Interviewer: What is the target, and where does the binder sit?

Designer: It is the addiction module toxin RelE from Chitinophagaceae, possibly a single domain of it. The site combines helices bearing exposed hydrophobic side chains with neighboring strands, and a 93-residue minibinder meets it through its second and third helices.

Interviewer: The target sequence is: MSYEIVLQSEAIWDLQEAFDWYENRKKGLGFEFIEELESGYLKISEHPLRYPPINTQFRRIRINRFPYLVVYEVEGNSVIINSVRHVKRKPKY

The starting binder is: MSEEEKRRAVRELLEKMREYREVLEEAQRLIRAGEAEERDLATKLLLMLKIQYYAHIAKLFSSDPDVQRAADDYERFAESFKADFFDFVRANE

Predicted starting complex, target first:
Amino acid sequence: MSYEIVLQSEAIWDLQEAFDWYENRKKGLGFEFIEELESGYLKISEHPLRYPPINTQFRRIRINRFPYLVVYEVEGNSVIINSVRHVKRKPKY
Amino acid sequence: MSEEEKRRAVRELLEKMREYREVLEEAQRLIRAGEAEERDLATKLLLMLKIQYYAHIAKLFSSDPDVQRAADDYERFAESFKADFFDFVRANE
């Protein structure tokens, strides 16, 4: 059973910011980032409880190739993506 | 990649961008009318980014002036949608 993926506004801004940053480094690199991010979302939607919890509410997964973490929680049949953060960025949780 | 393979790829990219644009044009209309809901924001963002990338690739694969103009038009649409989309995201934070 697949869970619905829902991005909170912070995660939407995070995604756009990371995409722009990689595209400014090399044309097309931002799209490689998006492909890895989509792959991560697929893994979460299929097995949301498989990945390490941060606490009783939040979990995170590192996407392939890029130093970014997807921070999420599970709510009913939905996965709520709270942020997409660089691994060196201080956590808000 | 042969010239025939490139032409086929360009046709496929143009068709995908057309399909994505139809979805995003409806979303843009709803945003402008004040009727948009906070659903499927991830999908809308990803389709917009795919249009930008596919337009870039189409221009790399083809020197046909009609393809160049179509790709430029898709890029202009994506920029317009991005402005409305992030205004909507900001207003609903």

How much of what follows is measured?

Designer: Nothing: the structures and outcomes are all predictions, untested by experiment.

Interviewer: Every replacement is in the binder. Which direction does predicted binding move with p.Leu46His and p.Phe86Asn?

Designer: Downward. Leu46 rests against target Glu38, and Phe86 covers target Ile12, Trp13 and Gln16. The variant has no reliable placement, so its contacts are unknown. Polar side chains probably cover these surfaces less well, but the two effects cannot be separated.

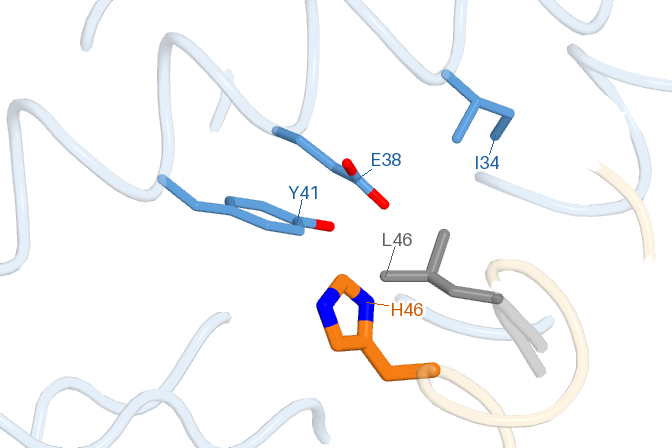
Binder p.Leu46His is shown with the old side chain gray, the new one orange, and target Ile34, Glu38 and Tyr41 blue. Only one of the repeated predictions is pictured each time, with dashes for its possible hydrogen bonds; the discussion ignores those that don't recur across predictions.

Interviewer: In what direction, if any, would p.Leu41Tyr with p.Tyr53Met move binding?

Designer: Downward, by prediction. In the starting design, Leu41 touches target Ile12 and Tyr53 lies against target Phe31. One replacement adds a bulky ring and the other removes one, but the resulting complex is too uncertain to show which matters.

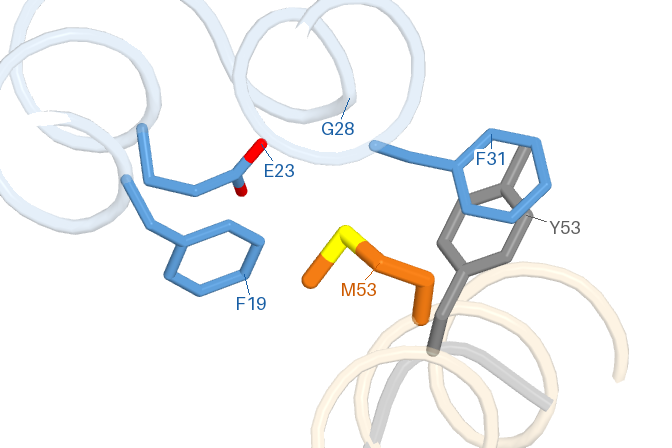
Binder p.Tyr53Met is shown near target Phe19, Glu23, Gly28 and Phe31.

Interviewer: True or false: p.Leu49Ala strengthens predicted binding.

Designer: False; it gets weaker. Leu49 sits against target Phe19 and Ile34. No dependable structure emerges for the variant, but alanine's methyl group is probably too short to fill that hydrophobic space.

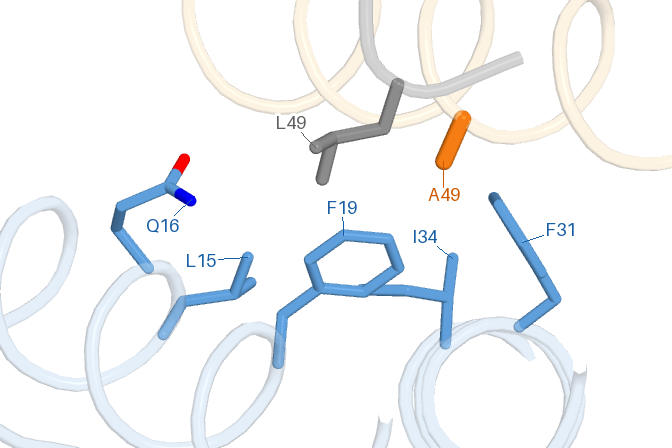
Binder p.Leu49Ala is shown among target Leu15, Phe19, Phe31 and Ile34.

Interviewer: Can you tell me whether p.Leu46Ala with p.Phe86Tyr improves or worsens binding?

Designer: The pair is predicted to worsen it. Alanine shortens the side chain facing target Glu38, while tyrosine adds a hydroxyl to the ring covering target Ile12, Trp13 and Gln16. Lost packing or a buried polar group could each be costly, though the new geometry is unresolved.

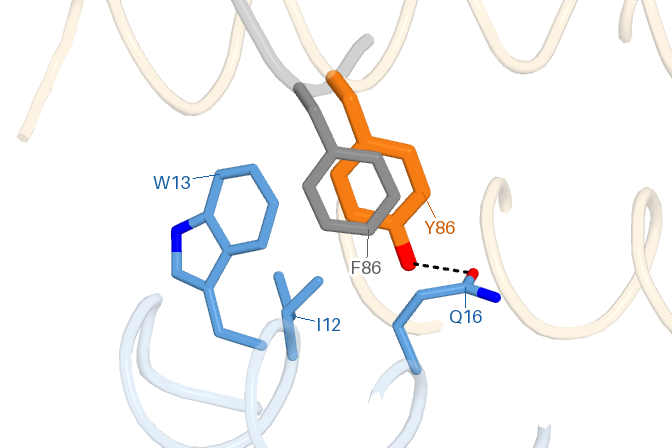
Binder p.Phe86Tyr is shown beside target Ile12, Trp13 and Gln16.

Interviewer: Which direction does modelled binding move with p.Tyr53His and p.Lys82Arg?

Designer: Downward. Lys82 lies along target Gln16 and forms a salt bridge with target Asp20. Arginine keeps the charge in a different shape, and histidine offers target Phe31 a smaller, more polar ring. Without a trustworthy placement, the cause stays open.

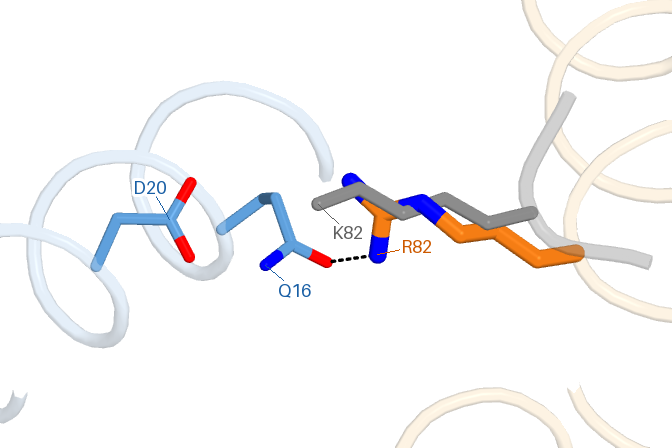
Binder p.Lys82Arg is shown with target Gln16 and Asp20.

Interviewer: In what direction, if any, would p.Tyr53Arg with p.Phe86Glu move binding?

Designer: Steeply downward, in the prediction. Two aromatic residues become charged, one facing target Phe31 and the other target Ile12 and Trp13. The new contacts are uncertain, but stripping water from charges to set them against nonpolar surfaces is a likely penalty.

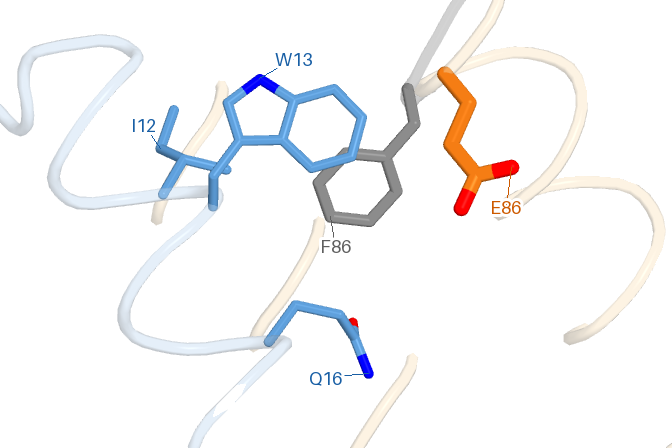
Binder p.Phe86Glu is overlaid on the earlier design's pose, beside target Ile12, Trp13 and Gln16.

Interviewer: True or false: p.Gln52Ile with p.Phe86Leu strengthens binding.

Designer: False; predicted binding weakens, and the starting design is still the current lead. Gln52 only grazes target Phe19 and Phe31. Leucine keeps position 86 hydrophobic but may cover target Ile12 and Trp13 less fully than a ring. The variant cannot be placed reliably, and isoleucine could also contribute.

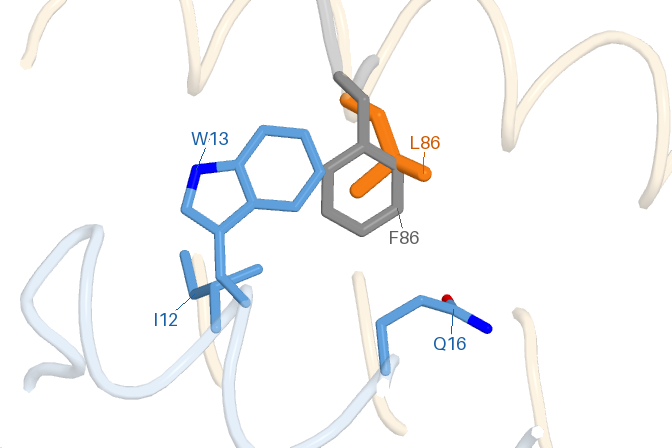
Binder p.Phe86Leu is shown against target Ile12, Trp13 and Gln16.

Interviewer: Can you tell me whether p.Tyr53Gly improves or worsens predicted binding?

Designer: Improves it greatly, and this becomes the current lead. Tyrosine lies against target Phe31, whereas glycine only skims target Phe19, Glu23 and Phe31. Its neighbors, however, engage: Gln52 packs against target Phe19, His56 hydrogen-bonds to target Glu23, and Ile57 meets target Gly28. I infer that the ring holds the helix away, and that a closer fit outweighs glycine's usual cost to helix stability.

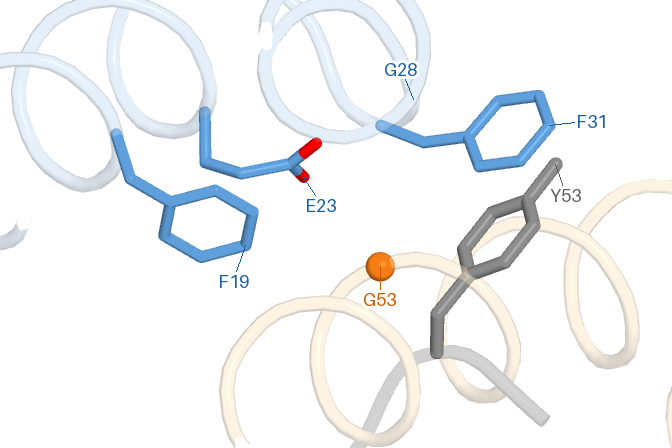
Binder p.Tyr53Gly is shown with target Phe19, Glu23, Gly28 and Phe31.

Interviewer: From there, which direction does binding move with p.Leu49Phe?

Designer: Downward, as computed. Phenylalanine keeps leucine's contacts with target Phe19 and Ile34 and adds target Gln16. Arg39 also gains target Val6, and Val89 target Trp13. But His56, Ile57 and Leu60 lose their contacts with target Glu23, Gly28 and Lys27, respectively. In this background, the larger side chain may lift that end of the helix.

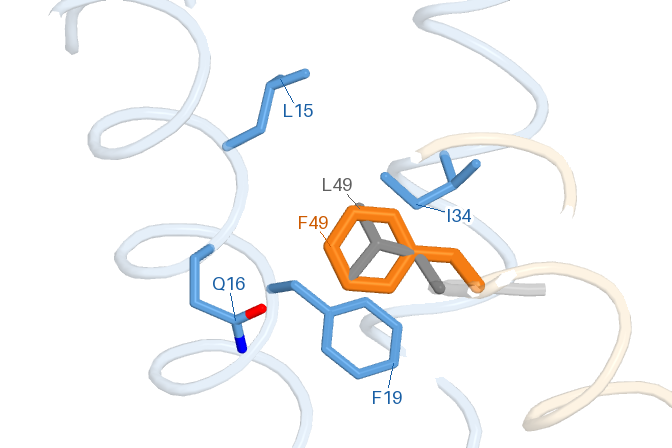
Binder p.Leu49Phe is shown among target Leu15, Gln16, Phe19 and Ile34.

Interviewer: In what direction, if any, would p.Gln52Leu with p.Gly53Phe move predicted binding?

Designer: Far downward. The pair alters the residue resting on target Phe19 and restores a ring where glycine leaves room near target Phe31. No credible arrangement emerges. Crowding at 53 fits the earlier result, although this step does not isolate it.

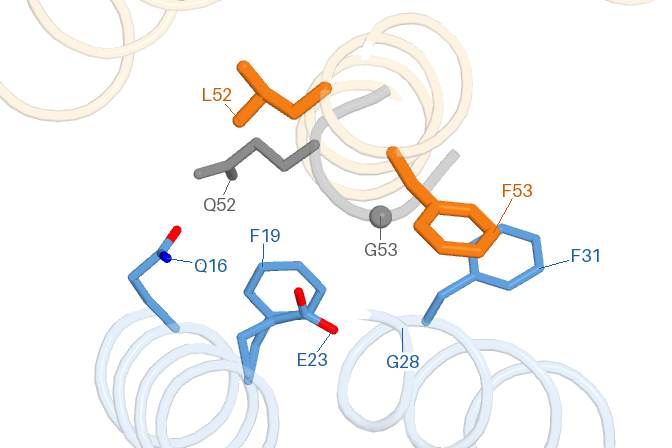
Binder p.Gly53Phe and p.Gln52Leu are shown near target Phe19, Glu23 and Phe31.

Interviewer: True or false: p.Glu38Leu with p.Ala42Ser strengthens binding.

Designer: True, predicted binding improves greatly, and both join Gly53 in the current lead. Ser42 keeps alanine's packing against target Leu7 and adds a hydrogen bond to its backbone. Binder Glu38 has no lasting partner, while Leu38 brushes target Ile12. Nearby, Arg39 gains packing on target Val6, a salt bridge with target Glu75 and a hydrogen bond to target Ser78, though Leu41 loses target Ile12. Together the replacements seem to seat the helix better on the strands.

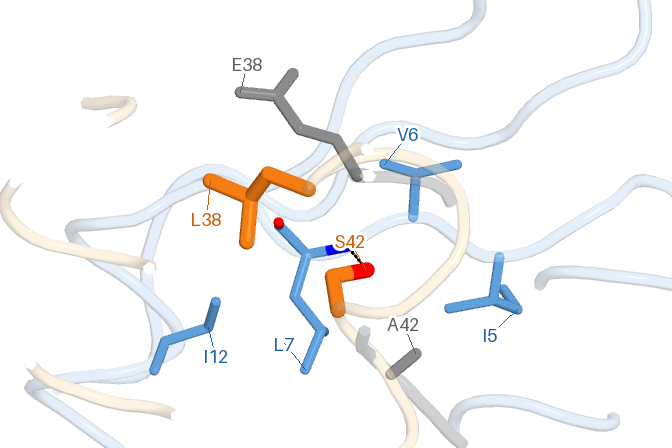
Binder p.Ala42Ser and p.Glu38Leu are shown with target Ile5, Val6, Leu7 and Ile12.

Interviewer: Can you tell me whether p.Leu60Gln with p.Glu93Lys improves or worsens binding?

Designer: Worsens it, by prediction. Glu93 hydrogen-bonds to target Ser9 and Trp13, whereas lysine, whose charged side chain cannot accept such bonds, hardly reaches that serine. Position 60 also gives up a faint contact with target Lys27. The lost bonds are a plausible cause, but not an isolated one.

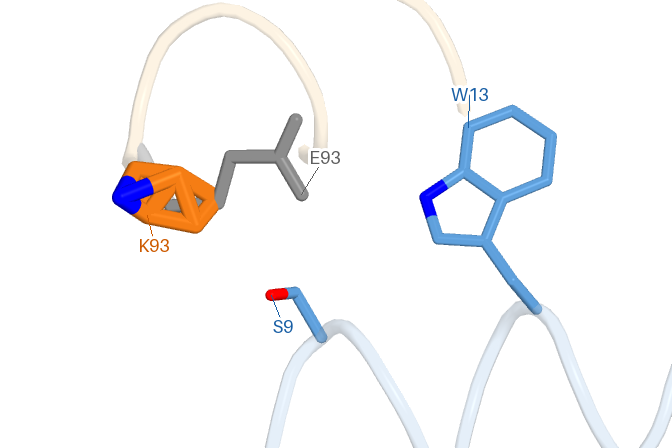
Binder p.Glu93Lys is shown beside target Ser9 and Trp13.

Interviewer: Which direction does predicted binding move with p.Ser42Lys and p.Leu60Tyr?

Designer: Sharply downward. Ser42 sits close enough to target Leu7 to bond to its backbone, while Leu60 only grazes target Lys27. The variant has no dependable placement. A long, charged side chain probably fits poorly in serine's space, though the tyrosine may share the blame.

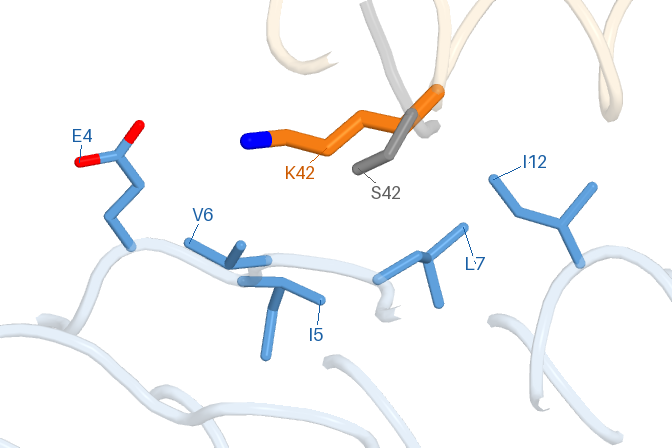
Binder p.Ser42Lys is shown near target Ile5, Val6, Leu7 and Ile12.

Interviewer: In what direction, if any, would p.Glu12Arg with p.Glu93Gln move binding?

Designer: No direction; the prediction stays about flat, and neither is kept. Binder position 12, on the first helix, has no lasting target contact either way. Gln93 still lies against target Ser9 and hydrogen-bonds to target Trp13, though the bond to the serine goes. That suggests a hydrogen-bond acceptor matters more here than a negative charge.

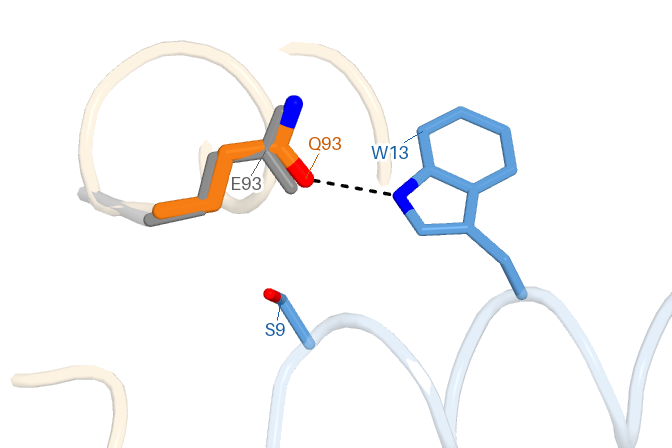
Binder p.Glu93Gln is shown with target Ser9 and Trp13.

Interviewer: True or false: p.Ser42Met with p.Lys50Met strengthens binding.

Designer: False; modelled binding gets much weaker. Methionine at 42 adds bulk and removes the hydroxyl that bonds to the backbone of target Leu7. At 50, it replaces a lysine that rests on target Ile34 and forms a salt bridge with target Glu38. The new contacts are unknown, but added hydrophobicity seems a poor trade for two specific polar interactions.

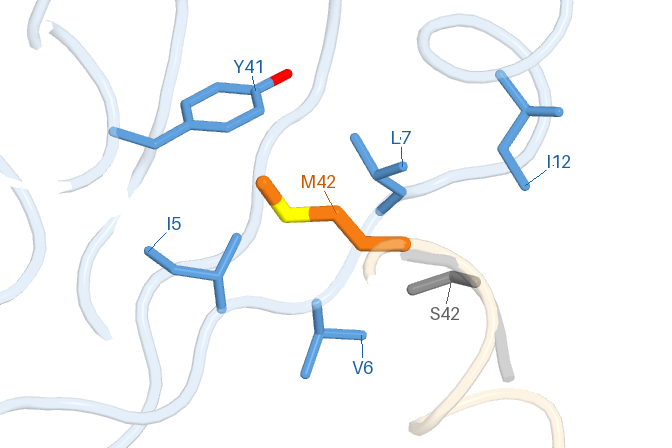
Binder p.Ser42Met is shown among target Ile5, Leu7, Ile12 and Tyr41.

Interviewer: Can you tell me whether p.Thr43Phe improves or worsens predicted binding?

Designer: Worsens it. Thr43 lies against target Ile5, and phenylalanine keeps that contact while also reaching target Tyr41. The contacts do not explain the decline, a reminder that touching more of the target need not make a better design.

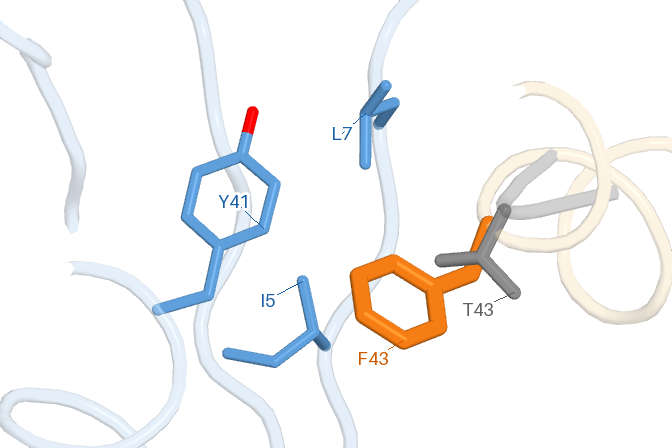
Binder p.Thr43Phe is shown beside target Ile5, Leu7 and Tyr41.

Interviewer: Which direction does binding move with p.Leu60Glu?

Designer: Nowhere; computed binding stays roughly level, and the current lead keeps leucine. A glancing contact with target Lys27 becomes a salt bridge. At the edge of an interface, water competes for both charges, which may leave little net gain from pairing them.

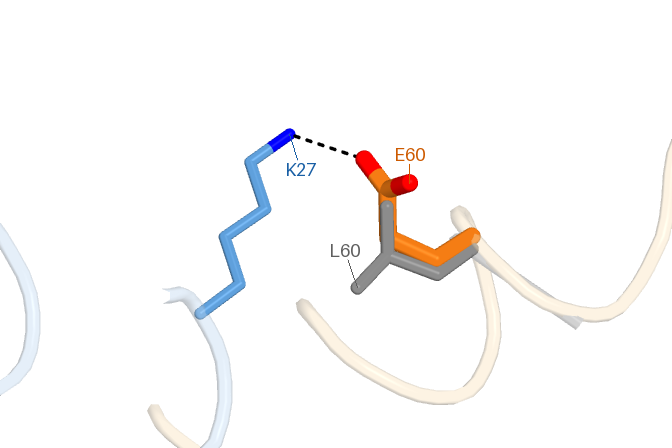
Binder p.Leu60Glu is shown with target Lys27.

Interviewer: In what direction, if any, would p.Leu13Ser with p.Leu49Phe move binding?

Designer: Upward, by prediction, and both enter the current lead. Binder position 13, on the first helix, makes no persistent contact before or after. Phe49 keeps target Phe19 and Ile34 and adds target Leu15 and Gln16. Elsewhere, Lys50 gains target Phe31, while Lys82 loses its packing against target Gln16. Since p.Leu49Phe alone fares worse in the earlier background, its value seems to depend on context. Leu38 and Ser42 may position the helix to suit the ring, or Ser13 may act indirectly; this step cannot separate those explanations.

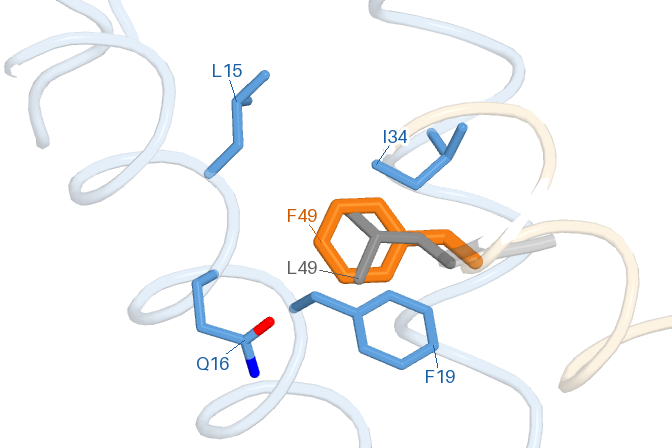
Binder p.Leu49Phe is shown with target Leu15, Gln16, Phe19 and Ile34.

Interviewer: True or false: p.Ser42Trp with p.Gln52Tyr strengthens binding.

Designer: False; predicted binding gets weaker. Tyr52 rests on target Phe19, as glutamine does. Trp42 bonds to the backbone of target Ile5 instead of Leu7, and lies against both of them and target Tyr41. Binder Leu38 gains packing against target Ile12, and Leu46 against target Glu38. However, Arg39 loses its links to target Glu75 and Ser78, and Thr43 leaves target Ile5. The large ring may make room for itself at its neighbors' expense, though the tyrosine's share is unknown.

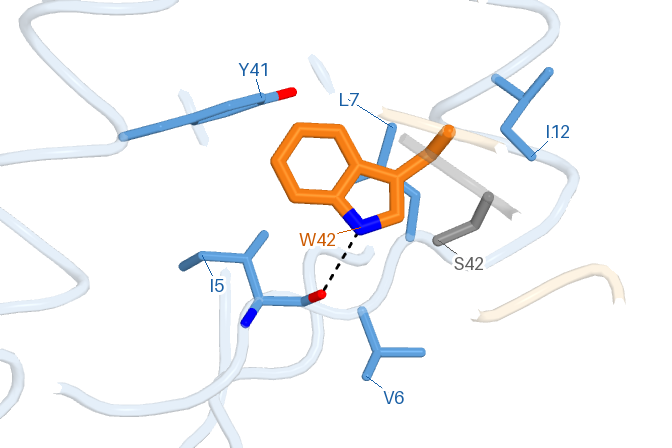
Binder p.Ser42Trp is shown among target Ile5, Val6, Leu7, Ile12 and Tyr41.

Interviewer: Which design ranks highest overall?

Designer: The one carrying p.Leu13Ser, p.Glu38Leu, p.Ala42Ser, p.Leu49Phe and p.Tyr53Gly. It is predicted to bind far better than the starting design, with a confidently modelled interface. Its sequence is: MSEEEKRRAVRESLEKMREYREVLEEAQRLIRAGEAELRDLSTKLLLMFKIQGYAHIAKLFSSDPDVQRAADDYERFAESFKADFFDFVRANE

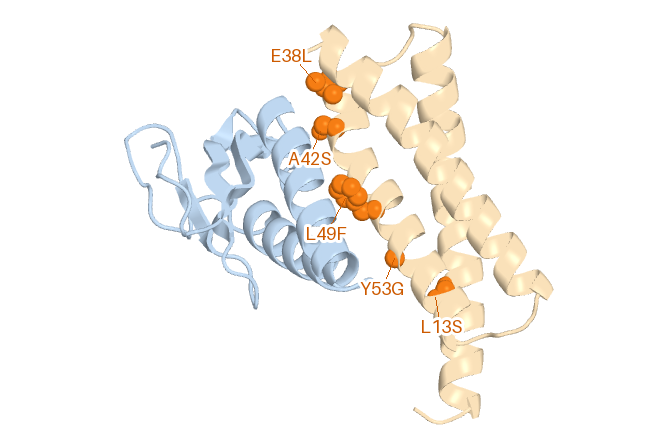
The whole final complex is shown with the target pale blue, the binder pale orange, and the side chains that differ from the start as orange spheres.

Interviewer: What does this target want from a binder?

Designer: The predictions favor a second helix that lies close along the site. By the strands, they favor a small hydrogen-bonding serine at 42, together with Leu38, and Arg39 reaching target Glu75 and Ser78. In the middle, hydrophobic Leu45, Leu46 and Phe49 cover target Ile12, Leu15, Phe19, Ile34 and Tyr41, while Lys50 pairs with target Glu38. Position 49 seems to need nonpolar bulk, with the choice of leucine or phenylalanine depending on the background. Glycine does best at 53, apparently by letting its neighbors reach the target.

On the third helix, the predictions favor keeping Phe86 over target Ile12 and Trp13, flanked by Phe85, Val89 and Arg90. Just beyond it, they favor an acceptor such as glutamate or glutamine at 93.

They disfavor phenylalanine at 43 and alanine at 49. Variants with large side chains at 42 or 53, lysine at 93, or any of the replacements tried at 86 also fare worse, although most of that evidence comes from paired changes. An extra contact or a salt bridge at the edge is not enough by itself; the favored designs are those in which the whole helix appears to fit.